The target is a helix-turn-helix domain containing protein from Peribacillus.

Target sequence: MRDTQNRRIKDTEEKYMYHKRHNLYIMLEDEDVDWYWDETEVLEFDRMFNEGATVLELSQHFCRPTIEIALITIDRDLKGLLGVDRYAN

Starting binder: SIEIEIEEIKKEIKEIIKEMKNAEGDDEKMEELIERIKELIIRLEELRRRVEEDEEMSEEEKEEEIEEIEQLLAILKRLKAVLEELLAQ

Predicted structure:
Amino acid sequence: MRDTQNRRIKDTEEKYMYHKRHNLYIMLEDEDVDWYWDETEVLEFDRMFNEGATVLELSQHFCRPTIEIALITIDRDLKGLLGVDRYAN
Amino acid sequence: SIEIEIEEIKKEIKEIIKEMKNAEGDDEKMEELIERIKELIIRLEELRRRVEEDEEMSEEEKEEEIEEIEQLLAILKRLKAVLEELLAQ
């Protein structure tokens, strides 16, 4: 139930915000990727990431595969919502 | 054309993300993915140079194309960093 309702809400927002979406959303919109994170989860992710949590630590904490951790990191970074760029070249 | 090459790179990034879902614990696969990402980064850096040097594009067109290239580079560098972190454990 939650996933179906959240997918409809998410799809509408992405469609409405098309000009501001980054390419990753567009490339993966037809894939089975769970982009939904609760607001509290996202804030906790940002905190843990900025404090230096590793991909494995984040994966274990949120019970999400490492690819989902990578994707949320990219999403937050591209939106300018992370305070520290840990992977800057 | 630059646009065609960018679309080909997007398709390859999508395939890499799909393969990363099954790569956890498979060092040989993760090393293969890293090499493919490195090749894509090189191709995008060449495309950025070609856009910057293009004499027929307007400044607005160049800014839009470069912004897209920069987003794809950020995605690839983040994916690479995740794979390298997993391999290094």
């Amino acid at each position: 139930m939650r996933d179906t309702q959240n997918r409809r809400i998410k799809d509408t927002e992405e469609k409405y915000m098309y000009h501001k979406r980054h390419n990753l959303y567009i490339m993966l919109e037809d894939e089975d990727v769970d982009w939904y994170w609760d607001e509290t989860e996202v804030l906790e992710f940002d905190r843990m990431f900025n404090e230096g949590a590793t991909v494995l630590e984040l994966s274990q904490h949120f019970c999400r595969p490492t690819i989902e951790i990578a994707l949320i990191t990219i999403d937050r970074d591209l939106k300018g919502l992370l305070g520290v760029d840990r992977y800057a070249n | 054309s630059i646009e065609i090459e960018i679309e080909e790179i997007k398709k390859e990034i999508k395939e890499i993300i799909k393969e990363m879902k099954n790569a956890e614990g498979d060092d040989e696969k993760m090393e293969e993915l890293i090499e493919r990402i490195k090749e894509l980064i090189i191709r995008l850096e060449e495309l950025r140079r070609r856009v910057e040097e293009d004499e027929e594009m307007s400044e607005e067109e160049k800014e839009e194309e470069i912004e897209e290239i920069e987003q794809l580079l950020a995605i690839l560098k983040r994916l690479k960093a995740v794979l390298e972190e997993l391999l290094a454990q």

All structures and binding outcomes here are a model's predictions, not measurements.

The first mutant combines Arg78Ser and Glu85Lys, in the binder's third helix, and is expected to hurt badly. In the starting design, which is the reference, Arg78 lies against target Thr73, Ile74 and Tyr87 and forms a salt bridge with Asp77. Binder Glu85 hydrogen-bonds to the target's Val55 backbone and Tyr87. The mutant cannot be placed reliably, but serine offers little packing and lysine cannot accept hydrogen bonds, so either edit could be responsible.

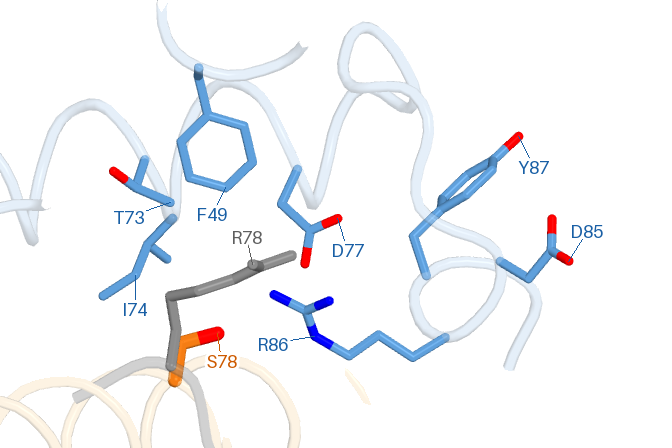
Arg78Ser near target Thr73, Ile74, Asp77 and Tyr87, with the old side chain gray, the new one orange and target residues blue. Only one of the repeated predictions is pictured each time, with dashes for its possible hydrogen bonds; the description keeps to bonds found in a majority of the models.

With Lys21Arg, Arg78Lys and Gln89Phe, the modelled interaction gets weaker. Arg21, in the first helix, adds a salt bridge to target Glu68. Lys78 keeps the bridge to target Asp77 but loses Thr73 and Tyr87, and the terminal Phe89 leaves target Leu56. The lost packing may outweigh the added charge pair.

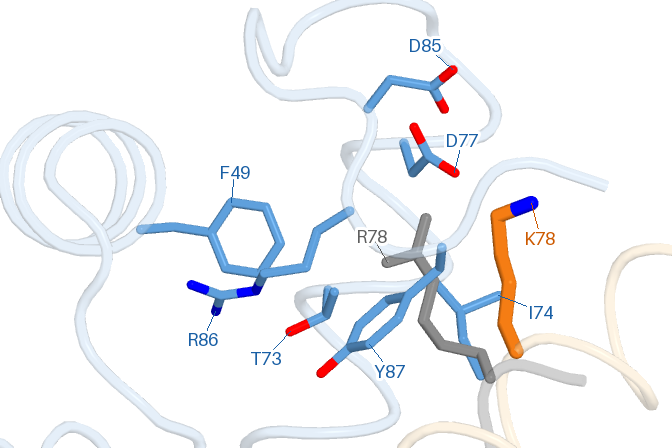
Arg78Lys with target Thr73, Ile74, Asp77 and Tyr87.

A mutant carrying Glu24Lys and Glu85Val is much less likely to bind, by the model. Binder Glu24, in a loop, only grazes target Leu56 and Thr66, whereas Glu85 makes hydrogen bonds that a valine side chain cannot. That makes position 85 the more obvious suspect, though no dependable pose emerges to separate the edits.

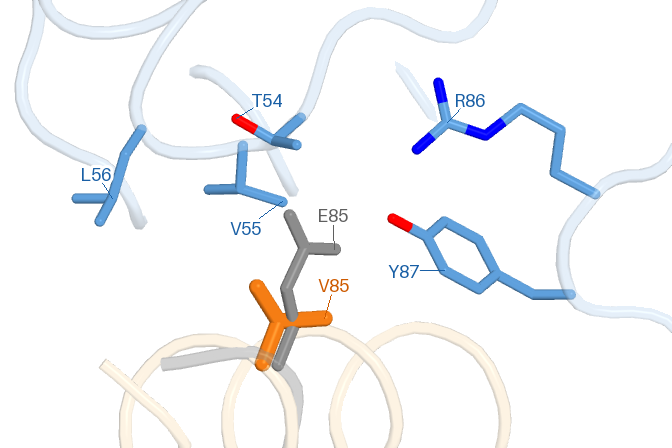
Glu85Val, overlaid on the earlier design's pose, with target Thr54, Val55 and Tyr87.

Glu65Tyr and Gln71Glu, both in the third helix, are expected to help. Binder position 65 makes no lasting contact before or after. Glu71 keeps the glutamine's hydrogen bond to target Asn23, adds one to its backbone and settles against His22, Asn23 and Leu78. A carboxylate is a good partner for a backbone NH, which may explain the gain. This mutant becomes the reference.

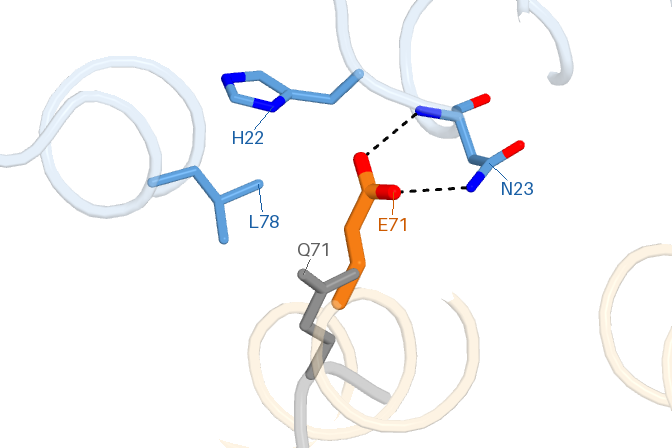
Gln71Glu with target His22, Asn23 and Leu78.

Lys14His with Lys21His makes the modelled interaction weaker. His14, in the first helix, adds hydrogen bonds to target Glu31 and the Met27 backbone, while His21 rests on target Ile67 as the lysine did. These contacts do not explain the decline, although losing positive charge near an acidic stretch of the target could contribute.

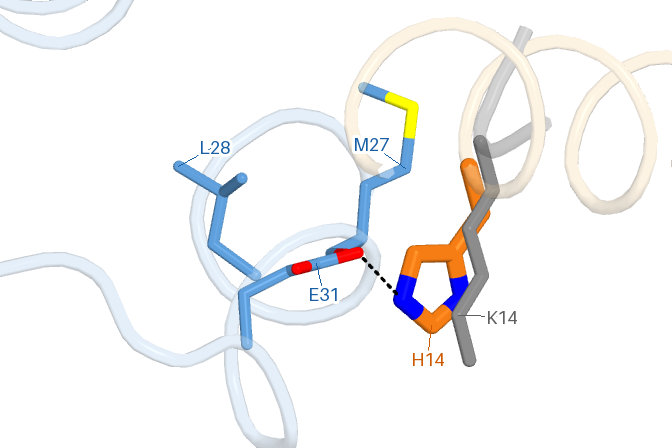
Lys14His with target Met27, Leu28 and Glu31.

Together, Glu7Lys, Glu24Lys and Ala81Ile are expected to hurt severely. In the reference, Glu7 has no stable partner, Glu24 brushes target Thr66, and Ala81 sits against target Tyr87. The mutant's placement is uncertain. Isoleucine may crowd the tyrosine, but the charge reversals are also candidates, and Glu24Lys has now appeared in two large declines.

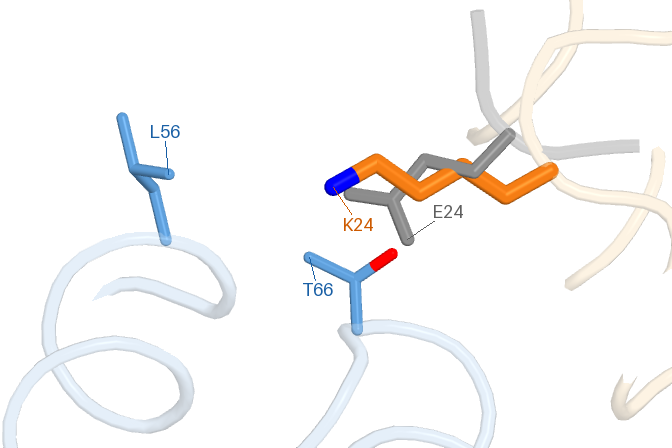
Glu24Lys with target Leu56 and Thr66.

The mutant with Met20Gln and Arg78Val is more likely to bind, by the model, and takes over as the reference. Gln20, in the first helix, keeps the methionine's contact with target Ile67. Val78 gives up salt bridges to target Asp77 and Asp85 yet still packs against Thr73, Ile74 and Tyr87. Those bridges are evidently dispensable here, and a compact hydrophobic side chain may suit this largely nonpolar patch.

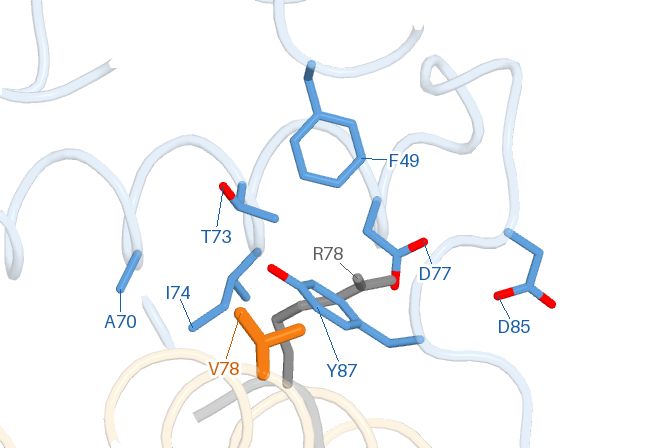
Arg78Val with target Thr73, Ile74, Asp77, Asp85 and Tyr87.

After Ile75Leu and Glu85Ile, the modelled interaction is far weaker. The reference's Ile75 fits against target Leu24 and Ile74, and its Glu85 engages the target's Val55 backbone and pairs with Arg86. The mutant has no trustworthy pose. Leucine changes the shape of a central contact, while isoleucine removes the carboxylate, a loss shared with two earlier large declines.

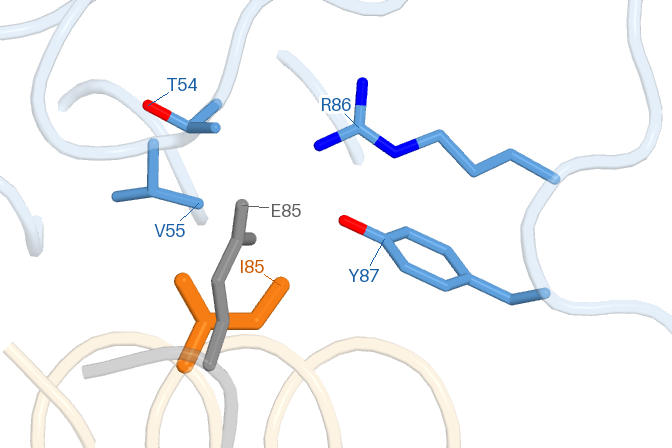
Glu85Ile, overlaid on the earlier design's pose, with target Thr54, Val55, Arg86 and Tyr87.

Leu72Met and Val78Met are expected to hurt considerably. Met72, in the third helix, loses the leucine's contact with target Asn23, and neighbouring binder Glu71 comes away from target Leu78. Met78 touches the same residues as valine. Flexible methionines may define this surface less well than branched side chains, but the contacts only partly explain so large a drop.

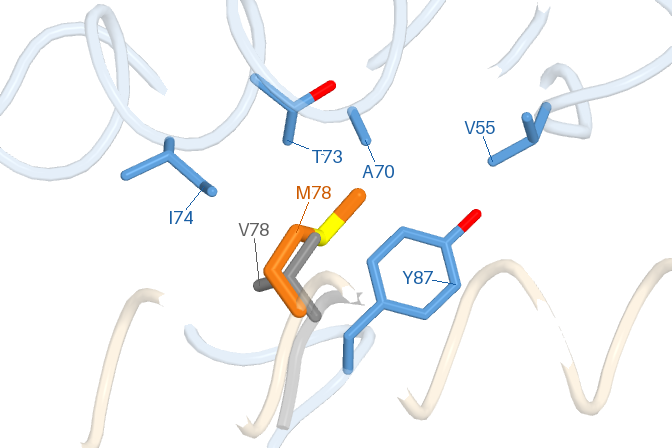
Val78Met with target Thr73, Ile74 and Tyr87.

Glu67His with Ala74Thr leaves the modelled interaction about the same. Binder position 67 stays out of steady contact. Thr74, in the third helix, leans on target Leu78, which alanine hardly reached, while binder Glu71 loses its packing against target Asn23. The changes may offset each other, and neither edit is kept.

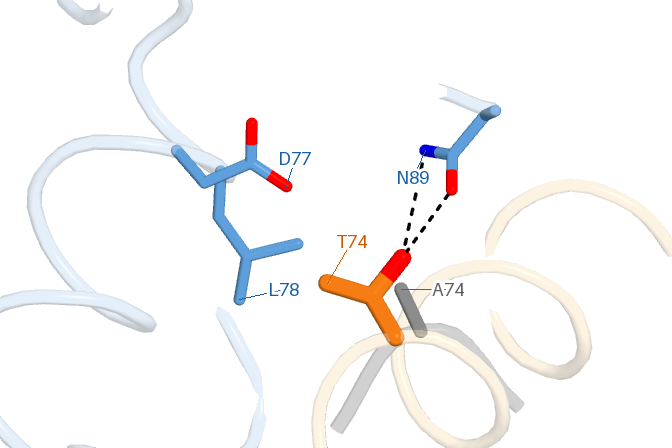
Ala74Thr with target Asp77, Leu78 and Asn89.

Shortening two first-helix side chains, through Gln20Asn and Lys21Val, gives a mutant that is less likely to bind, by the model. Both positions still touch target Ile67, so the contacts offer no explanation. Asparagine and valine both favor helices less than the residues they replace, which might matter.

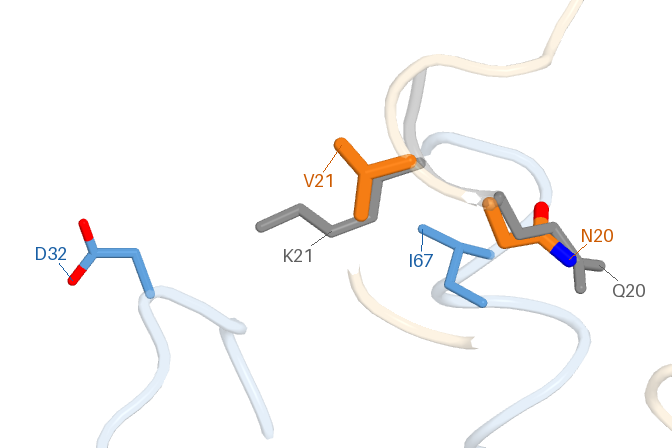
Gln20Asn and Lys21Val with target Asp32 and Ile67.

With Ala81Val and Leu86Ile, the modelled interaction weakens sharply. Val81 still meets target Tyr87, but Ile86 loses the leucine's contact with target Thr66. The first helix's contacts shift too, with binder Lys21 leaving target Ile67 and replacing Lys14 as the partner of target Glu31. Branching close to the backbone may fit poorly at this end of the third helix.

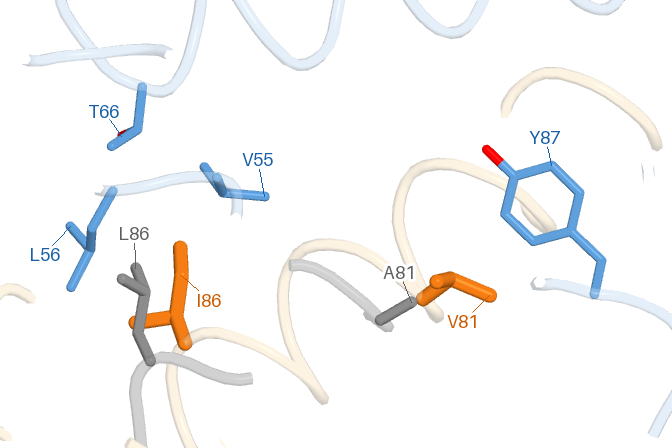
Ala81Val and Leu86Ile with target Val55, Thr66 and Tyr87.

The combination of Val51Ala, Lys77Arg and Ala81Gly is expected to help, and all three edits enter the reference. Position 51, in the second helix, has no steady target contact. Arg77 reaches target Ala88 and hydrogen-bonds to its backbone, where lysine had no partner. Gly81 scarcely touches target Tyr87, which gains a hydrogen bond from binder Glu85, and binder Val78 now reaches target Ala70. Removing the methyl group may let the surfaces settle together, though the arginine could equally be responsible.

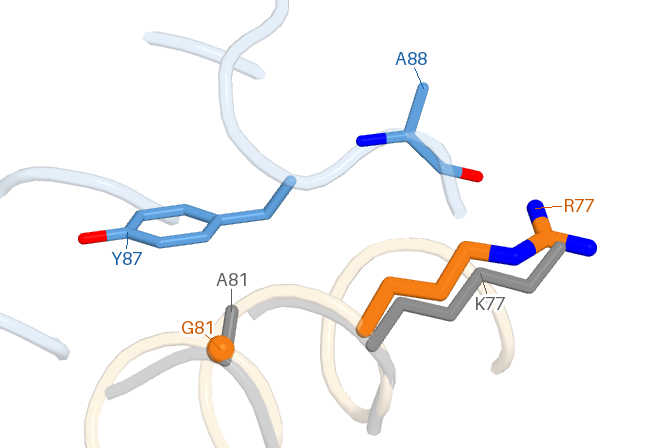
Lys77Arg and Ala81Gly with target Tyr87 and Ala88.

Lys21Arg with Glu67Tyr is expected to make little difference, and the reference stands. Arg21 lies on target Ile67 just as lysine does, and Tyr67 only skims target Lys20. Arginine thus seems tolerated at 21, pointing to Arg78Lys or Gln89Phe as the cause of the second mutant's decline.

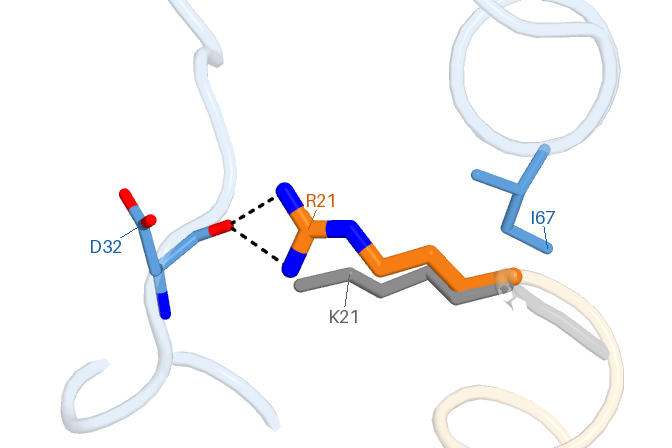
Lys21Arg with target Asp32 and Ile67.

The double alanine mutant, Val78Ala and Leu79Ala, is far less likely to bind, by the model. Ala78 loses target Ala70 and Thr73, Ala79 loses target Ile74, and binder Glu85 parts from target Thr54 and Arg86. New contacts form around target Pro65 and Thr66, but apparently cannot compensate for thinner hydrophobic packing in the centre.

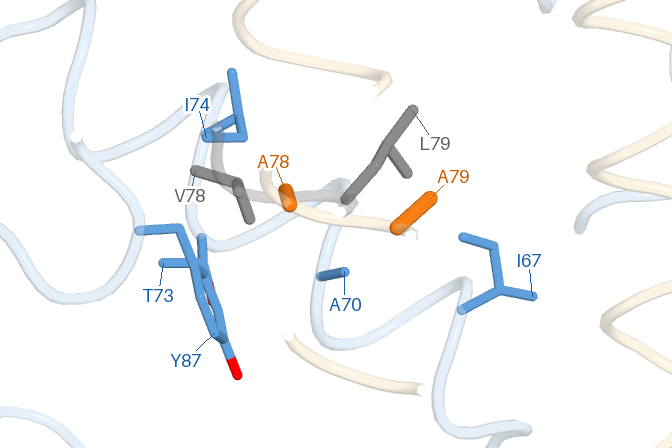
Val78Ala and Leu79Ala with target Ile67, Ala70, Thr73, Ile74 and Tyr87.

Ile75Thr and Gly81Lys weaken the modelled interaction. Thr75 still meets target Leu24 and Ile74, but brings a hydroxyl to that oily surface. Lys81 lies against target Tyr87, while binder Glu24 and Glu85 lose target Thr66 and Thr54, respectively. Either polarity at 75 or bulk at 81 could account for this.

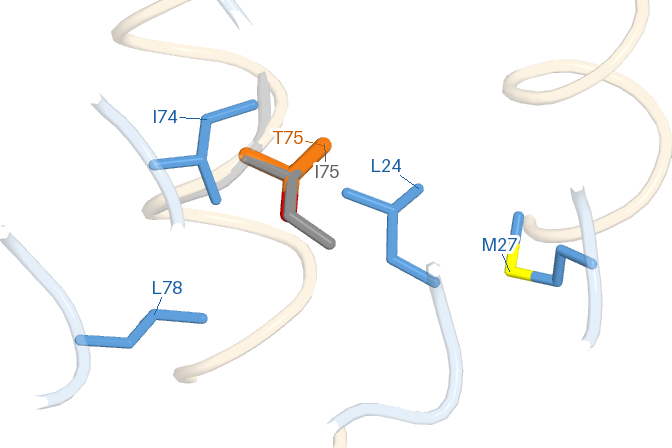
Ile75Thr with target Leu24, Met27, Ile74 and Leu78.

Ala74Tyr, Leu79Trp and Gln89His together are expected to hurt greatly. Tyr74 gains a hydrogen bond to target Asp77 and contact with Leu78, but Trp79 trades target Ile74 for Ile67, and His89 leaves target Leu56. The first helix loses contacts with target Met27, Leu28 and Glu31, suggesting that the added bulk pushes it out of position.

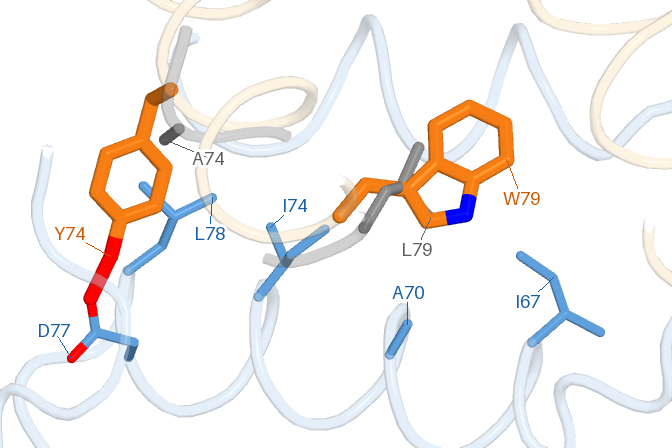
Ala74Tyr and Leu79Trp with target Ile67, Ile74, Asp77 and Leu78.

With Lys14Gln and Glu71Gln, the binder is about as likely to bind as the reference, by the model, and the edits are set aside. Gln14 swaps salt bridges with target Asp30 and Glu31 for packing and a backbone hydrogen bond at Met27. Gln71 retains only a hydrogen bond to target Asn23, while binder Leu72 gains target Met27. Neither charge looks essential, although gains may mask losses.

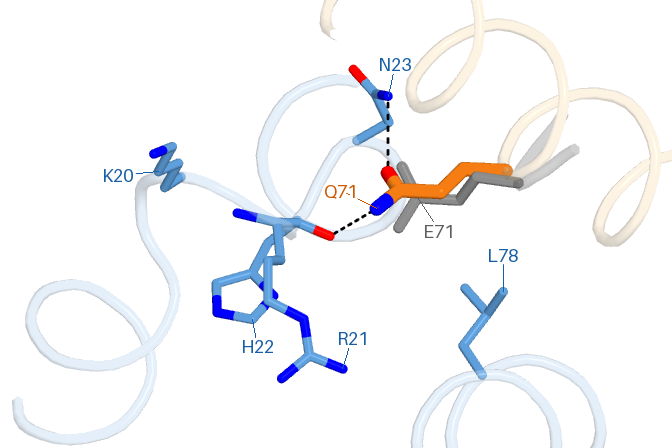
Glu71Gln with target His22, Asn23 and Leu78.

Lys14Val with Ala74Ile makes the modelled interaction stronger. Val14 gives up the salt bridges to target Asp30 and Glu31 and packs against Met27 and Glu31. Ile74 rests on target Asp77 and Leu78, which alanine only brushed. Both edits add nonpolar contact with moderate bulk, a plausible source of the gain, and both are kept.

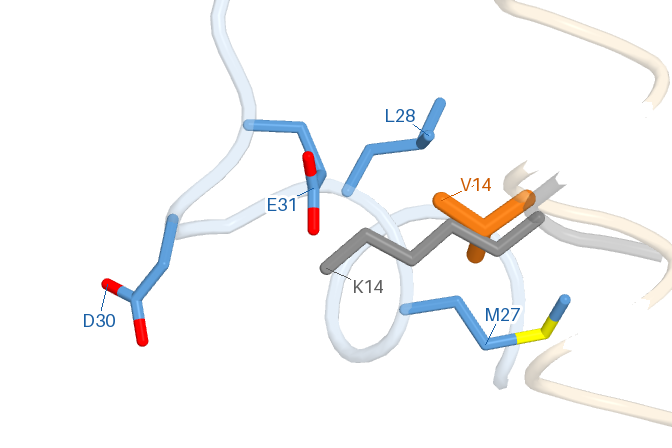
Lys14Val with target Met27, Leu28, Asp30 and Glu31.

This mutant is the best design overall and is much more likely to bind than the starting design, by the model, with a confidently predicted interface. It carries Lys14Val, Met20Gln, Val51Ala, Glu65Tyr, Gln71Glu, Ala74Ile, Lys77Arg, Arg78Val and Ala81Gly.

Final binder: SIEIEIEEIKKEIVEIIKEQKNAEGDDEKMEELIERIKELIIRLEELRRRAEEDEEMSEEEKEEYIEEIEELLIILRVLKGVLEELLAQ

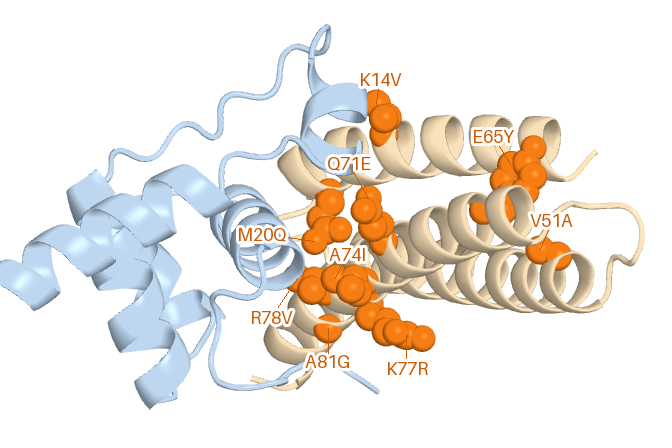
The final complex, with the target pale blue, the binder pale orange and side chains that differ from the start as orange spheres.

Edits always came in groups, so preferences at individual positions remain inferences. The predictions favor medium-sized, branched hydrophobic residues along the binder's third helix: Ile75, Val78, Leu79 and Val82 over target Leu24, Ala70, Ile74 and Tyr87, with Ile74 against target Leu78 and Leu86 against target Thr66. Binder Ile13, Val14, Ile17 and Leu72 extend this surface across target Met27, Leu28 and Ile67, and the long polar side chains of Gln20 and Lys21 also cover target Ile67.

At the edges, the predictions favor glutamate at binder position 85, hydrogen-bonding to target Val55 and Tyr87, and glutamate or perhaps glutamine at 71, facing target Asn23. Position 81 appears best as glycine or alanine, leaving room for target Tyr87. Salt bridges from binder positions 14 and 78 can be traded for packing. The changes to avoid, by the model, are replacing Glu85, putting lysine at 24, enlarging 81, introducing methionine at 72 and 78 together, and either shrinking the hydrophobic centre or crowding it with large aromatics.